Side-chain replacements in a minibinder against a DUF1353 protein

The target was a DUF1353 domain-containing protein from an Alphaproteobacteria bacterium.

Target sequence: MSSFTTPLIVTPMLDGRKWKLVEPFRYHVGTRRSKEVITVPVGFITDFASVPSIFWSLIPPTGKYGKATVVHDFLYQAKTRTRKEADAIFLEAMAVLGVKNWRKYPMYWAVRLFGWLAWR

Starting binder sequence: MRFTPEQRRAIERAARALLRFLSRIRGLDPDDEGDNPPPSPDLERRIAALIEGGDLSALRGGDLSDEEVAAAEELVDAIAEVRRLFA

The two are predicted to dock like this:
């Protein structure tokens, strides 16, 4: 049973581009038999950009992406899982948020194609 | 992250090629108020082979139309260029 169990609460950074978490943010992974909880800690900084900005001009993001993007960015930074697993969790999280297939699958394949640029 | 103009153009080409290929295979429809079906497991395996391996062998077996093959070939070429420029 996958779910977001806390709100995403962020404050803007002075650079006008990045955001910092002011509360822990939790995602419960439910794929297969995993009951893992991913906790994004207070102080985590994100720019809400999981894919190259060029991709956003082709498929504009919706407000629903933000929670999934934070989880994905955290997994990329922490590297506690493989990149493939992090990307699968991103797809799962978008499904939980109700992101439609025509948006979420191109986003998923975009991170599969381009994510190595950010993973390094 | 900063890219050279050449790197940026290659990424854009690959992104456009990806979306064009997926629209041919999945029938993406941004105007549809409903939802598209998820890709089949076979389609997922083929897409993964093209993207992760850069391998046109996913086109063997003649299951794809000429248009789908052309889109897949462009995608593989665009991916190869990105990899070359970041090598």
């Amino acid at each position: 049973m996958s779910s977001f169990t806390t709100p995403l609460i962020v404050t803007p950074m002075l650079d006008g581009r990045k955001w910092k978490l002011v509360e822990p943010f939790r995602y419960h992974v439910g794929t297969r038999r995993s009951k893992e909880v991913i906790t994004v800690p207070v102080g985590f900084i994100t720019d809400f950009a999981s894919v190259p900005s060029i991709f956003w001009s082709l498929i504009p993001p919706t407000g629903k992406y933000g929670k999934a993007t934070v989880v994905h960015d955290f997994l990329y930074q922490a590297k506690t899982r493989t990149r493939k697993e992090a990307d699968a969790i991103f797809l799962e999280a978008m499904a939980v948020l109700g992101v439609k297939n025509w948006r979420k699958y191109p986003m998923y394949w975009a991170v599969r194609l381009f994510g190595w640029l950010a993973w390094r | 992250m900063r890219f050279t103009p050449e790197q940026r153009r290659a990424i854009e080409r690959a992104a456009r090629a990806l979306l064009r290929f997926l629209s041919r295979i999945r029938g993406l429809d941004p105007d549809d108020e409903g939802d598209n079906p998820p890709p089949s497991p076979d389609l997922e395996r083929r897409i993964a082979a093209l993207i992760e391996g850069g391998d046109l062998s996913a086109l063997r077996g003649g299951d794809l139309s000429d248009e789908e093959v052309a889109a897949a070939e462009e995608l593989v070429d665009a991916i190869a260029e990105v990899r070359r420029l970041f090598a």

All structures were predicted, and each verdict on binding was computed from their interfaces rather than measured.

1. The first mutant was L18I+E44Q. In the starting binder, L18 on helix 1 sat among target F55, W109, A110 and L113, and E44 on helix 2 touched target W109. Predicted engagement with the target faded sharply, so the starting design remained the current lead. Q44 kept its contact, but I18 reached only target P106 and W109. Branching closer to the backbone probably fitted this hydrophobic site poorly, though neither replacement was tested alone.

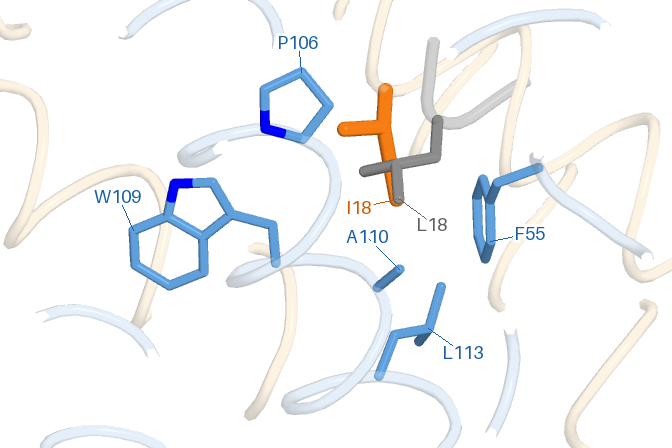
L18I among target F55, W109, A110 and L113, with the old side chain gray, the new one orange and target residues blue. These views use one predicted model apiece and draw its polar contacts as dashes; the discussion ignores those that don't recur across predictions.

2. I79R replaced a helix 3 isoleucine that rested against target L113. Its computed effect was to improve binding, and this mutant became the current lead. R79 still met L113, while binder I51 gained target R112 and binder R83 gained target W116. Arginine's aliphatic stem may have preserved the packing while its charged tip reached solvent.

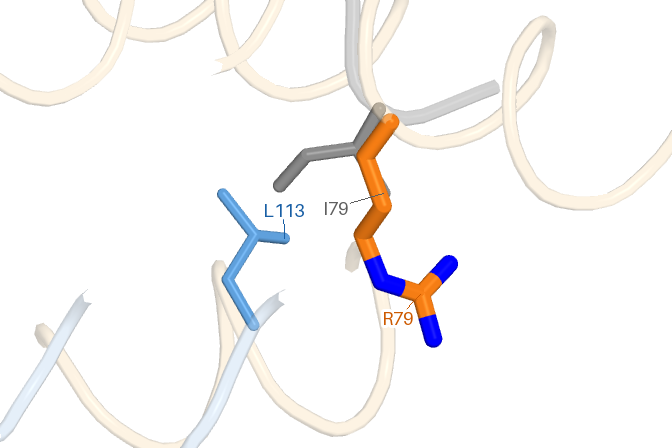
I79R beside target L113.

3. I51V+F86L changed I51 on helix 2, which touched target W109, R112 and L113, and F86 on helix 3, which lay against target W116 and L117 and hydrogen-bonded through its backbone to target R120. Relative to the current lead, the pair was predicted to bind better, and both replacements were carried forward. The smaller residues kept all these partners, and binder M1 picked up target L117. Less bulk may have let the helices settle more comfortably, but the credit could not be divided.

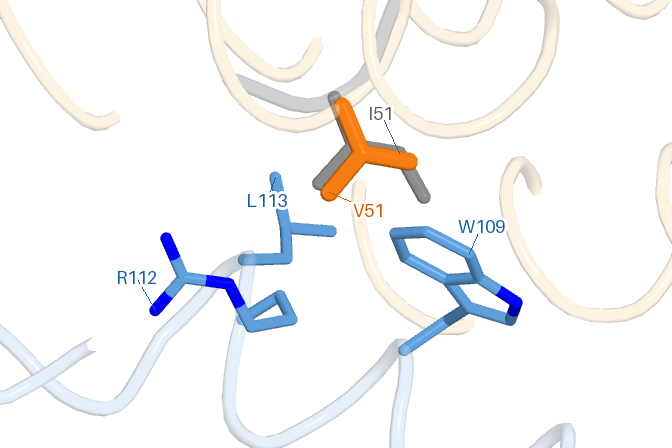
I51V with target W109, R112 and L113.

4. R83Y replaced the helix 3 arginine lying against target W116. With it introduced, the modelled complex was about as tight as before, and the current lead stood. Y83 kept the contact and added a hydrogen bond to W116, which perhaps only repaid the cost of displacing water.

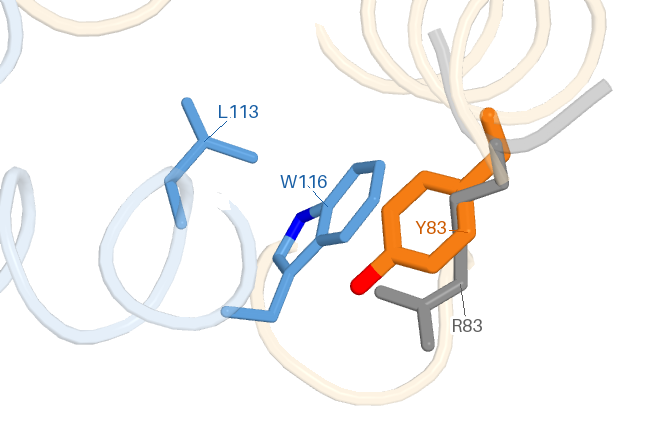
R83Y near target L113 and W116.

5. D35N+N36E altered the binder loop after helix 1. D35 had touched target K100 and N101 and hydrogen-bonded to the latter's backbone, while the backbone of binder N36 also bonded to N101. According to the structural model, binding was essentially unaffected, and the pair was not kept. N35 had no steady partner, but E36 retained the backbone bond, which needs no particular side chain. New contacts from binder L28 to target N101 and Y105 may have compensated.

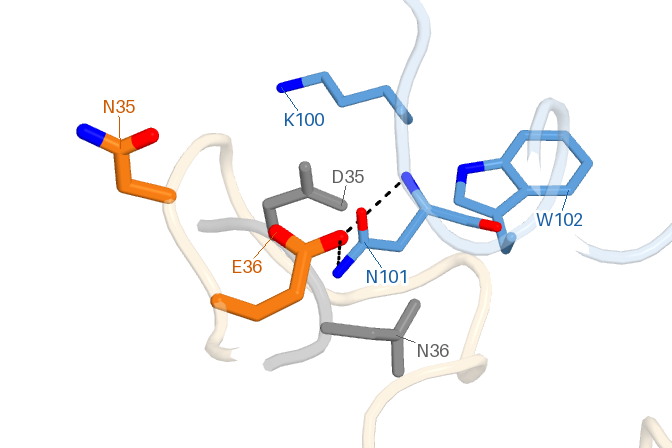
D35N+N36E near target K100, N101 and W102, with the old binder laid onto the new pose.

6. A15E replaced a helix 1 alanine tucked against target F55 and F114. The mutant's predicted engagement fell steeply, and it was dropped. The pose shifted, E15 only grazed target I54 through S57, and binder L18 lost target W109 and L113. The aromatic surface apparently could not accommodate a longer, charged side chain.

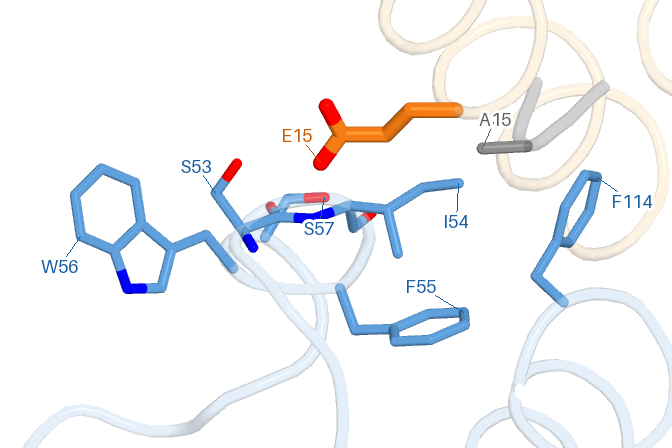
A15E with target I54, F55, W56, S57 and F114.

7. A14W+V82F enlarged A14 on helix 1, which touched target F114, and V82 on helix 3, which brushed target W116. What this did to computed binding was reduce it greatly. W14 reached target L113 and F114, and F82 met W116, but binder L18, V51 and R79 lost target A110, R112 and L113, respectively. One or both rings probably propped the surrounding interface apart.

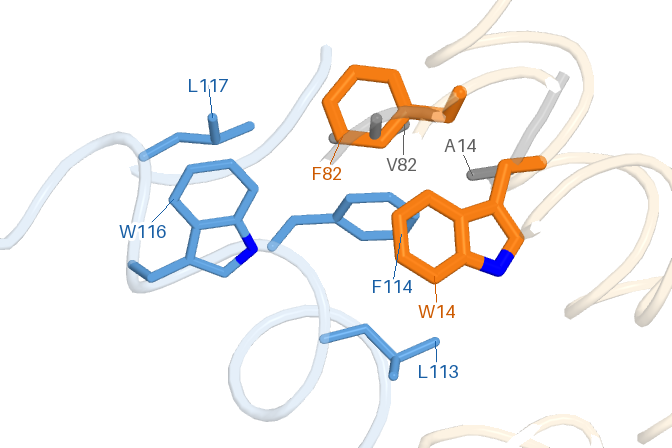
A14W+V82F against target L113, F114 and W116.

8. D29S changed a binder loop aspartate at the very edge of target W102. The mutant was expected to bind about as well as the current lead and was not adopted. S29 stayed just as peripheral, which probably explained the indifference, although binder I11 gained target L117 and binder D35 bonded to the backbone of W102.

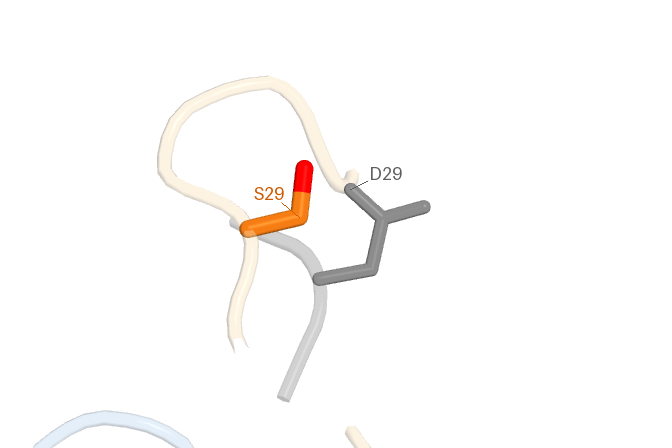
D29S, with no target residue close enough to be drawn.

9. V51L+L86M changed binder V51, seated against target W109, R112 and L113, and binder L86, which met target W116, L117 and R120. With both introduced, the predicted complex was weaker. L51 held only W109, M86 kept its packing but lost the backbone bond to R120, and binder E52 no longer lay against R112. Valine's compact shape may have suited position 51 better, though methionine could have shared the blame.

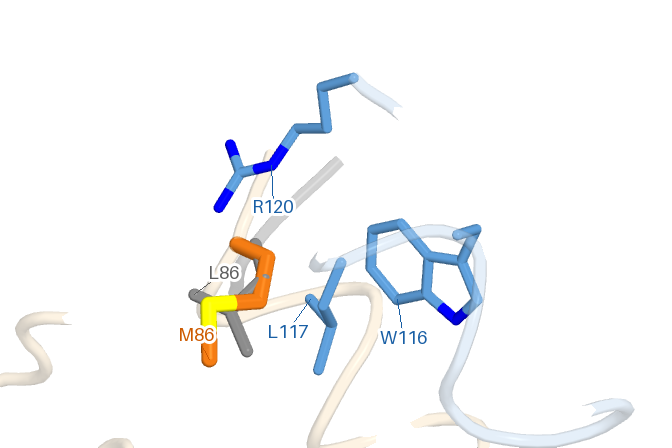
L86M beside target W116, L117 and R120.

10. L19W+R83A replaced L19 on helix 1, which covered target I54 and F55, and binder R83, which leaned on target W116. In the model, the pair decreased binding substantially. A83 still touched W116, but W19 merely skimmed target L58, while helix 1 lost contacts with target F55 and F114. That pattern suggested the indole was too large, without clearing R83A.

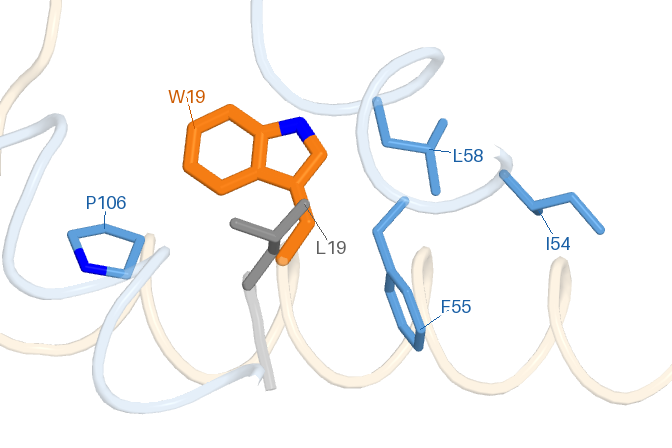
L19W near target I54, F55 and L58.

11. I11E put a carboxylate on helix 1 where isoleucine had touched target P52 and F114. Engagement was predicted to weaken greatly. E11 kept only P52, and binder L86 lost its backbone bond to target R120. A charge is costly to desolvate, and this nonpolar patch presumably offered nothing in return.

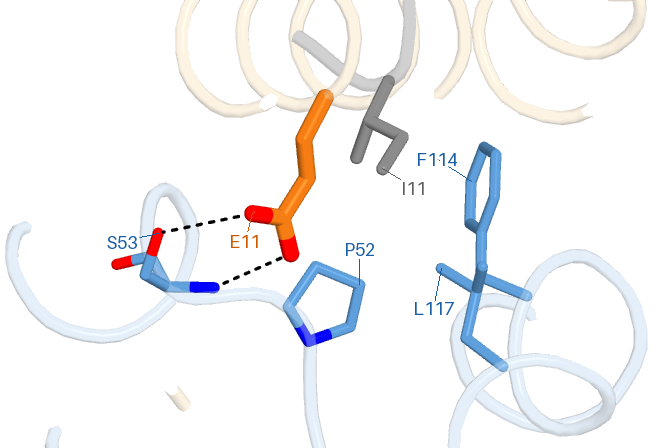
I11E with target P52, F114 and L117.

12. L18M+L75I exchanged binder L18, nestled among target F55, W109, A110 and L113, and L75 on helix 3, which scarcely reached L113. The modelled effect was a large loss of binding. M18 retained only W109, I75 remained marginal, and binder A15 lost target F114. Position 18 was the likelier cause, suggesting again that hydrophobicity without leucine's shape was insufficient.

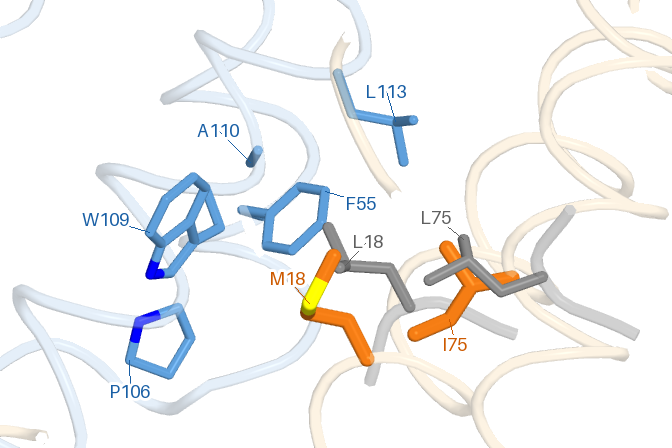
L18M+L75I with target F55, W109, A110 and L113.

13. D35L+N36D changed the binder loop where D35 met target K100 and N101, and N36 made its backbone bond to N101. Compared with the current lead, predicted binding was about the same, and neither replacement was kept. L35 made no lasting contact, but D36 touched both target residues and bonded to the backbones of target N101 and W102. The new aspartate seemed to take over its neighbour's job.

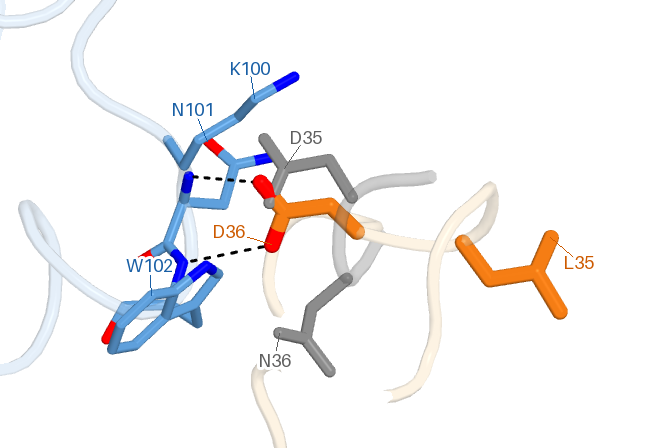
D35L+N36D beside target K100, N101 and W102.

14. L18N placed a polar amide where the binder's leucine had bridged target F55, W109, A110 and L113. Once it was introduced, the computed complex was far weaker. The binder could not be placed reliably, so there were no new contacts to interpret. Asparagine roughly resembles leucine in outline, so the site probably required nonpolar character as well as shape.

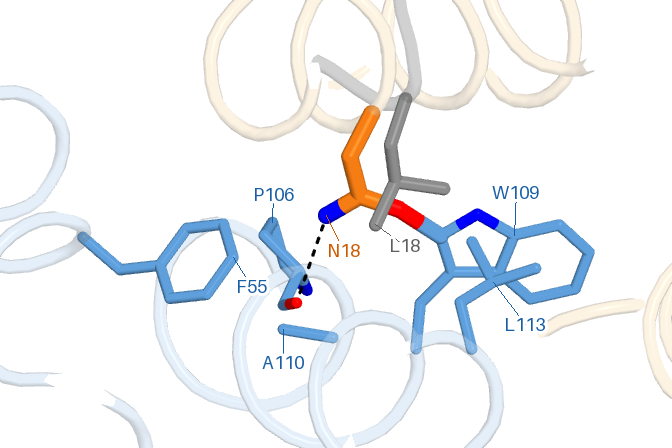
L18N with target F55, W109, A110 and L113.

15. E52W+A87P replaced E52 on helix 2, which formed a salt bridge with target R112, and the binder's terminal alanine, which lightly touched target W116. The structural model indicated a large decrease in binding. W52 only brushed R112, P87 stayed peripheral, and helix 1 lost contacts with target F55 and F114. Removing the charge pair was a plausible cause, though proline's contribution was not isolated.

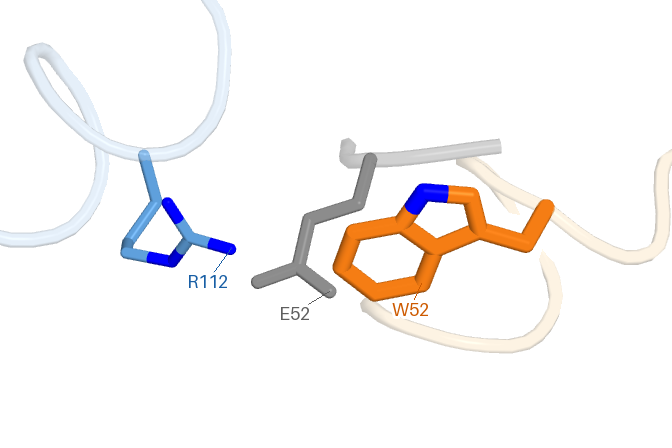
E52W beside target R112, with the old binder laid onto the new pose.

16. V51Y+R83V changed binder V51, against target W109, R112 and L113, and binder R83, against target W116. This mutant's expected engagement dropped sharply. Y51 kept the same partners, but V83 hardly reached W116, and binder I11 and A15 both lost target F114. Tyrosine's bulk may have disturbed the seating of helix 1, although V83 could also have contributed.

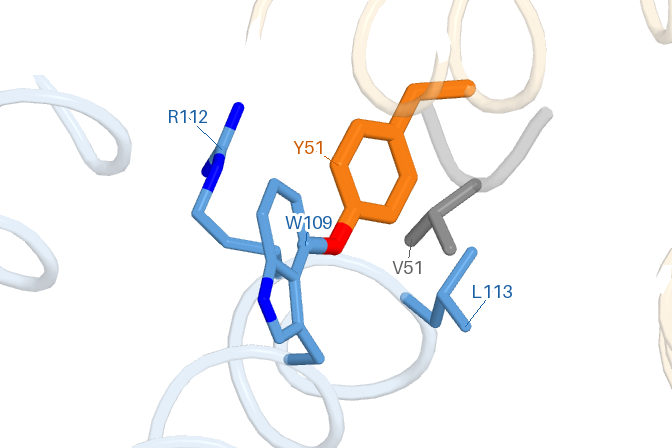
V51Y against target W109, R112 and L113.

17. L28M+D29I altered binder loop residues L28, which rested on target W102 and P106, and D29, which grazed W102. The pair did essentially nothing to predicted binding and was left behind. M28 only skimmed W102, and I29 had no persistent partner, suggesting that these loop contacts contributed little.

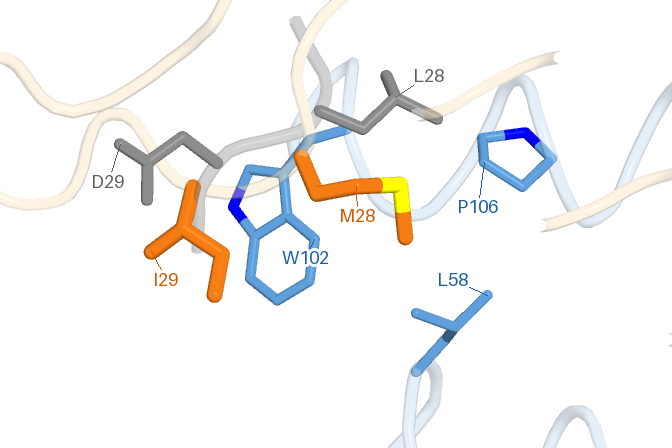
L28M+D29I near target L58, W102 and P106.

18. L22R replaced a helix 1 leucine lying against target P106 and W109. Relative to the current lead, it was predicted to bind far worse. The pose shifted, R22 met target W102 and P106, and binder I11 and A15 lost target F114. The guanidinium probably could not be buried where leucine had been.

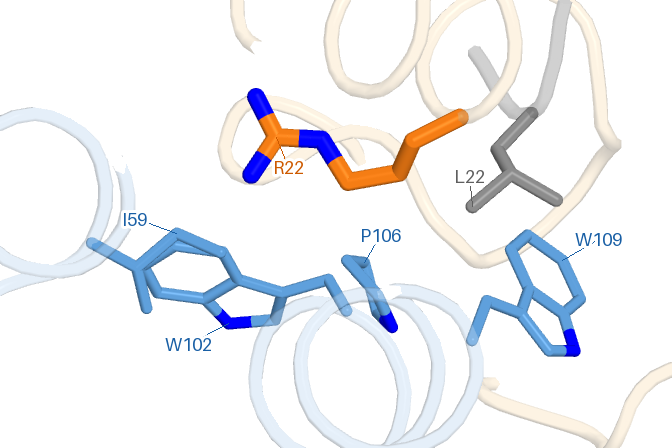
L22R with target W102, P106 and W109.

The best design overall was mutant 3, carrying I51V+I79R+F86L. It was predicted to bind better than the starting design, and its interface was modelled with confidence.

Final binder sequence: MRFTPEQRRAIERAARALLRFLSRIRGLDPDDEGDNPPPSPDLERRIAALVEGGDLSALRGGDLSDEEVAAAEELVDARAEVRRLLA

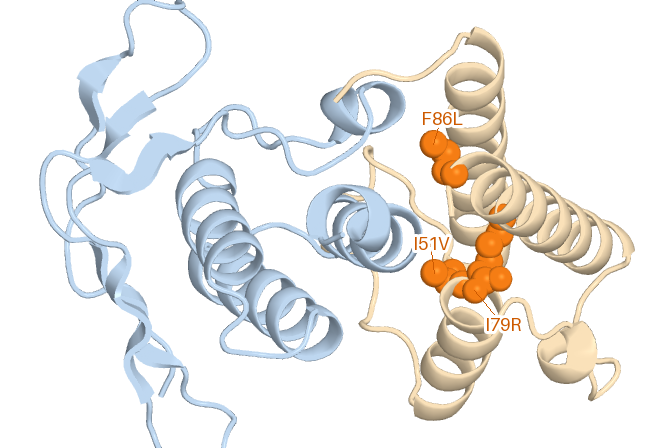
The final complex, with the target pale blue, the binder pale orange and the side chains of I51V+I79R+F86L as orange spheres.

Taken together, the predictions favored a closely fitted nonpolar face on binder helix 1, laid over target F55, W109, L113 and F114. At its centre they preferred leucine at binder position 18, since every mutant lacking it fared much worse. Around it they favored aliphatic I11, L19 and L22 and small alanines at 14 and 15. Charges at 11, 15 or 22 were changes to avoid, as was tryptophan at 14 or 19, although the tryptophans were tested only in pairs.

On the binder's other helices, the predictions favored compact valine at 51, glutamate at 52 opposite target R112, arginine at 79 beside target L113, and leucine at 86 against target W116 and L117. Of these, only arginine's benefit was isolated. Binder position 83 accepted tyrosine, and loop positions 28, 29, 35 and 36 tolerated the replacements tried. Extra contacts alone did not ensure better predicted binding, and added bulk fared badly wherever the packing of helix 1 was disturbed.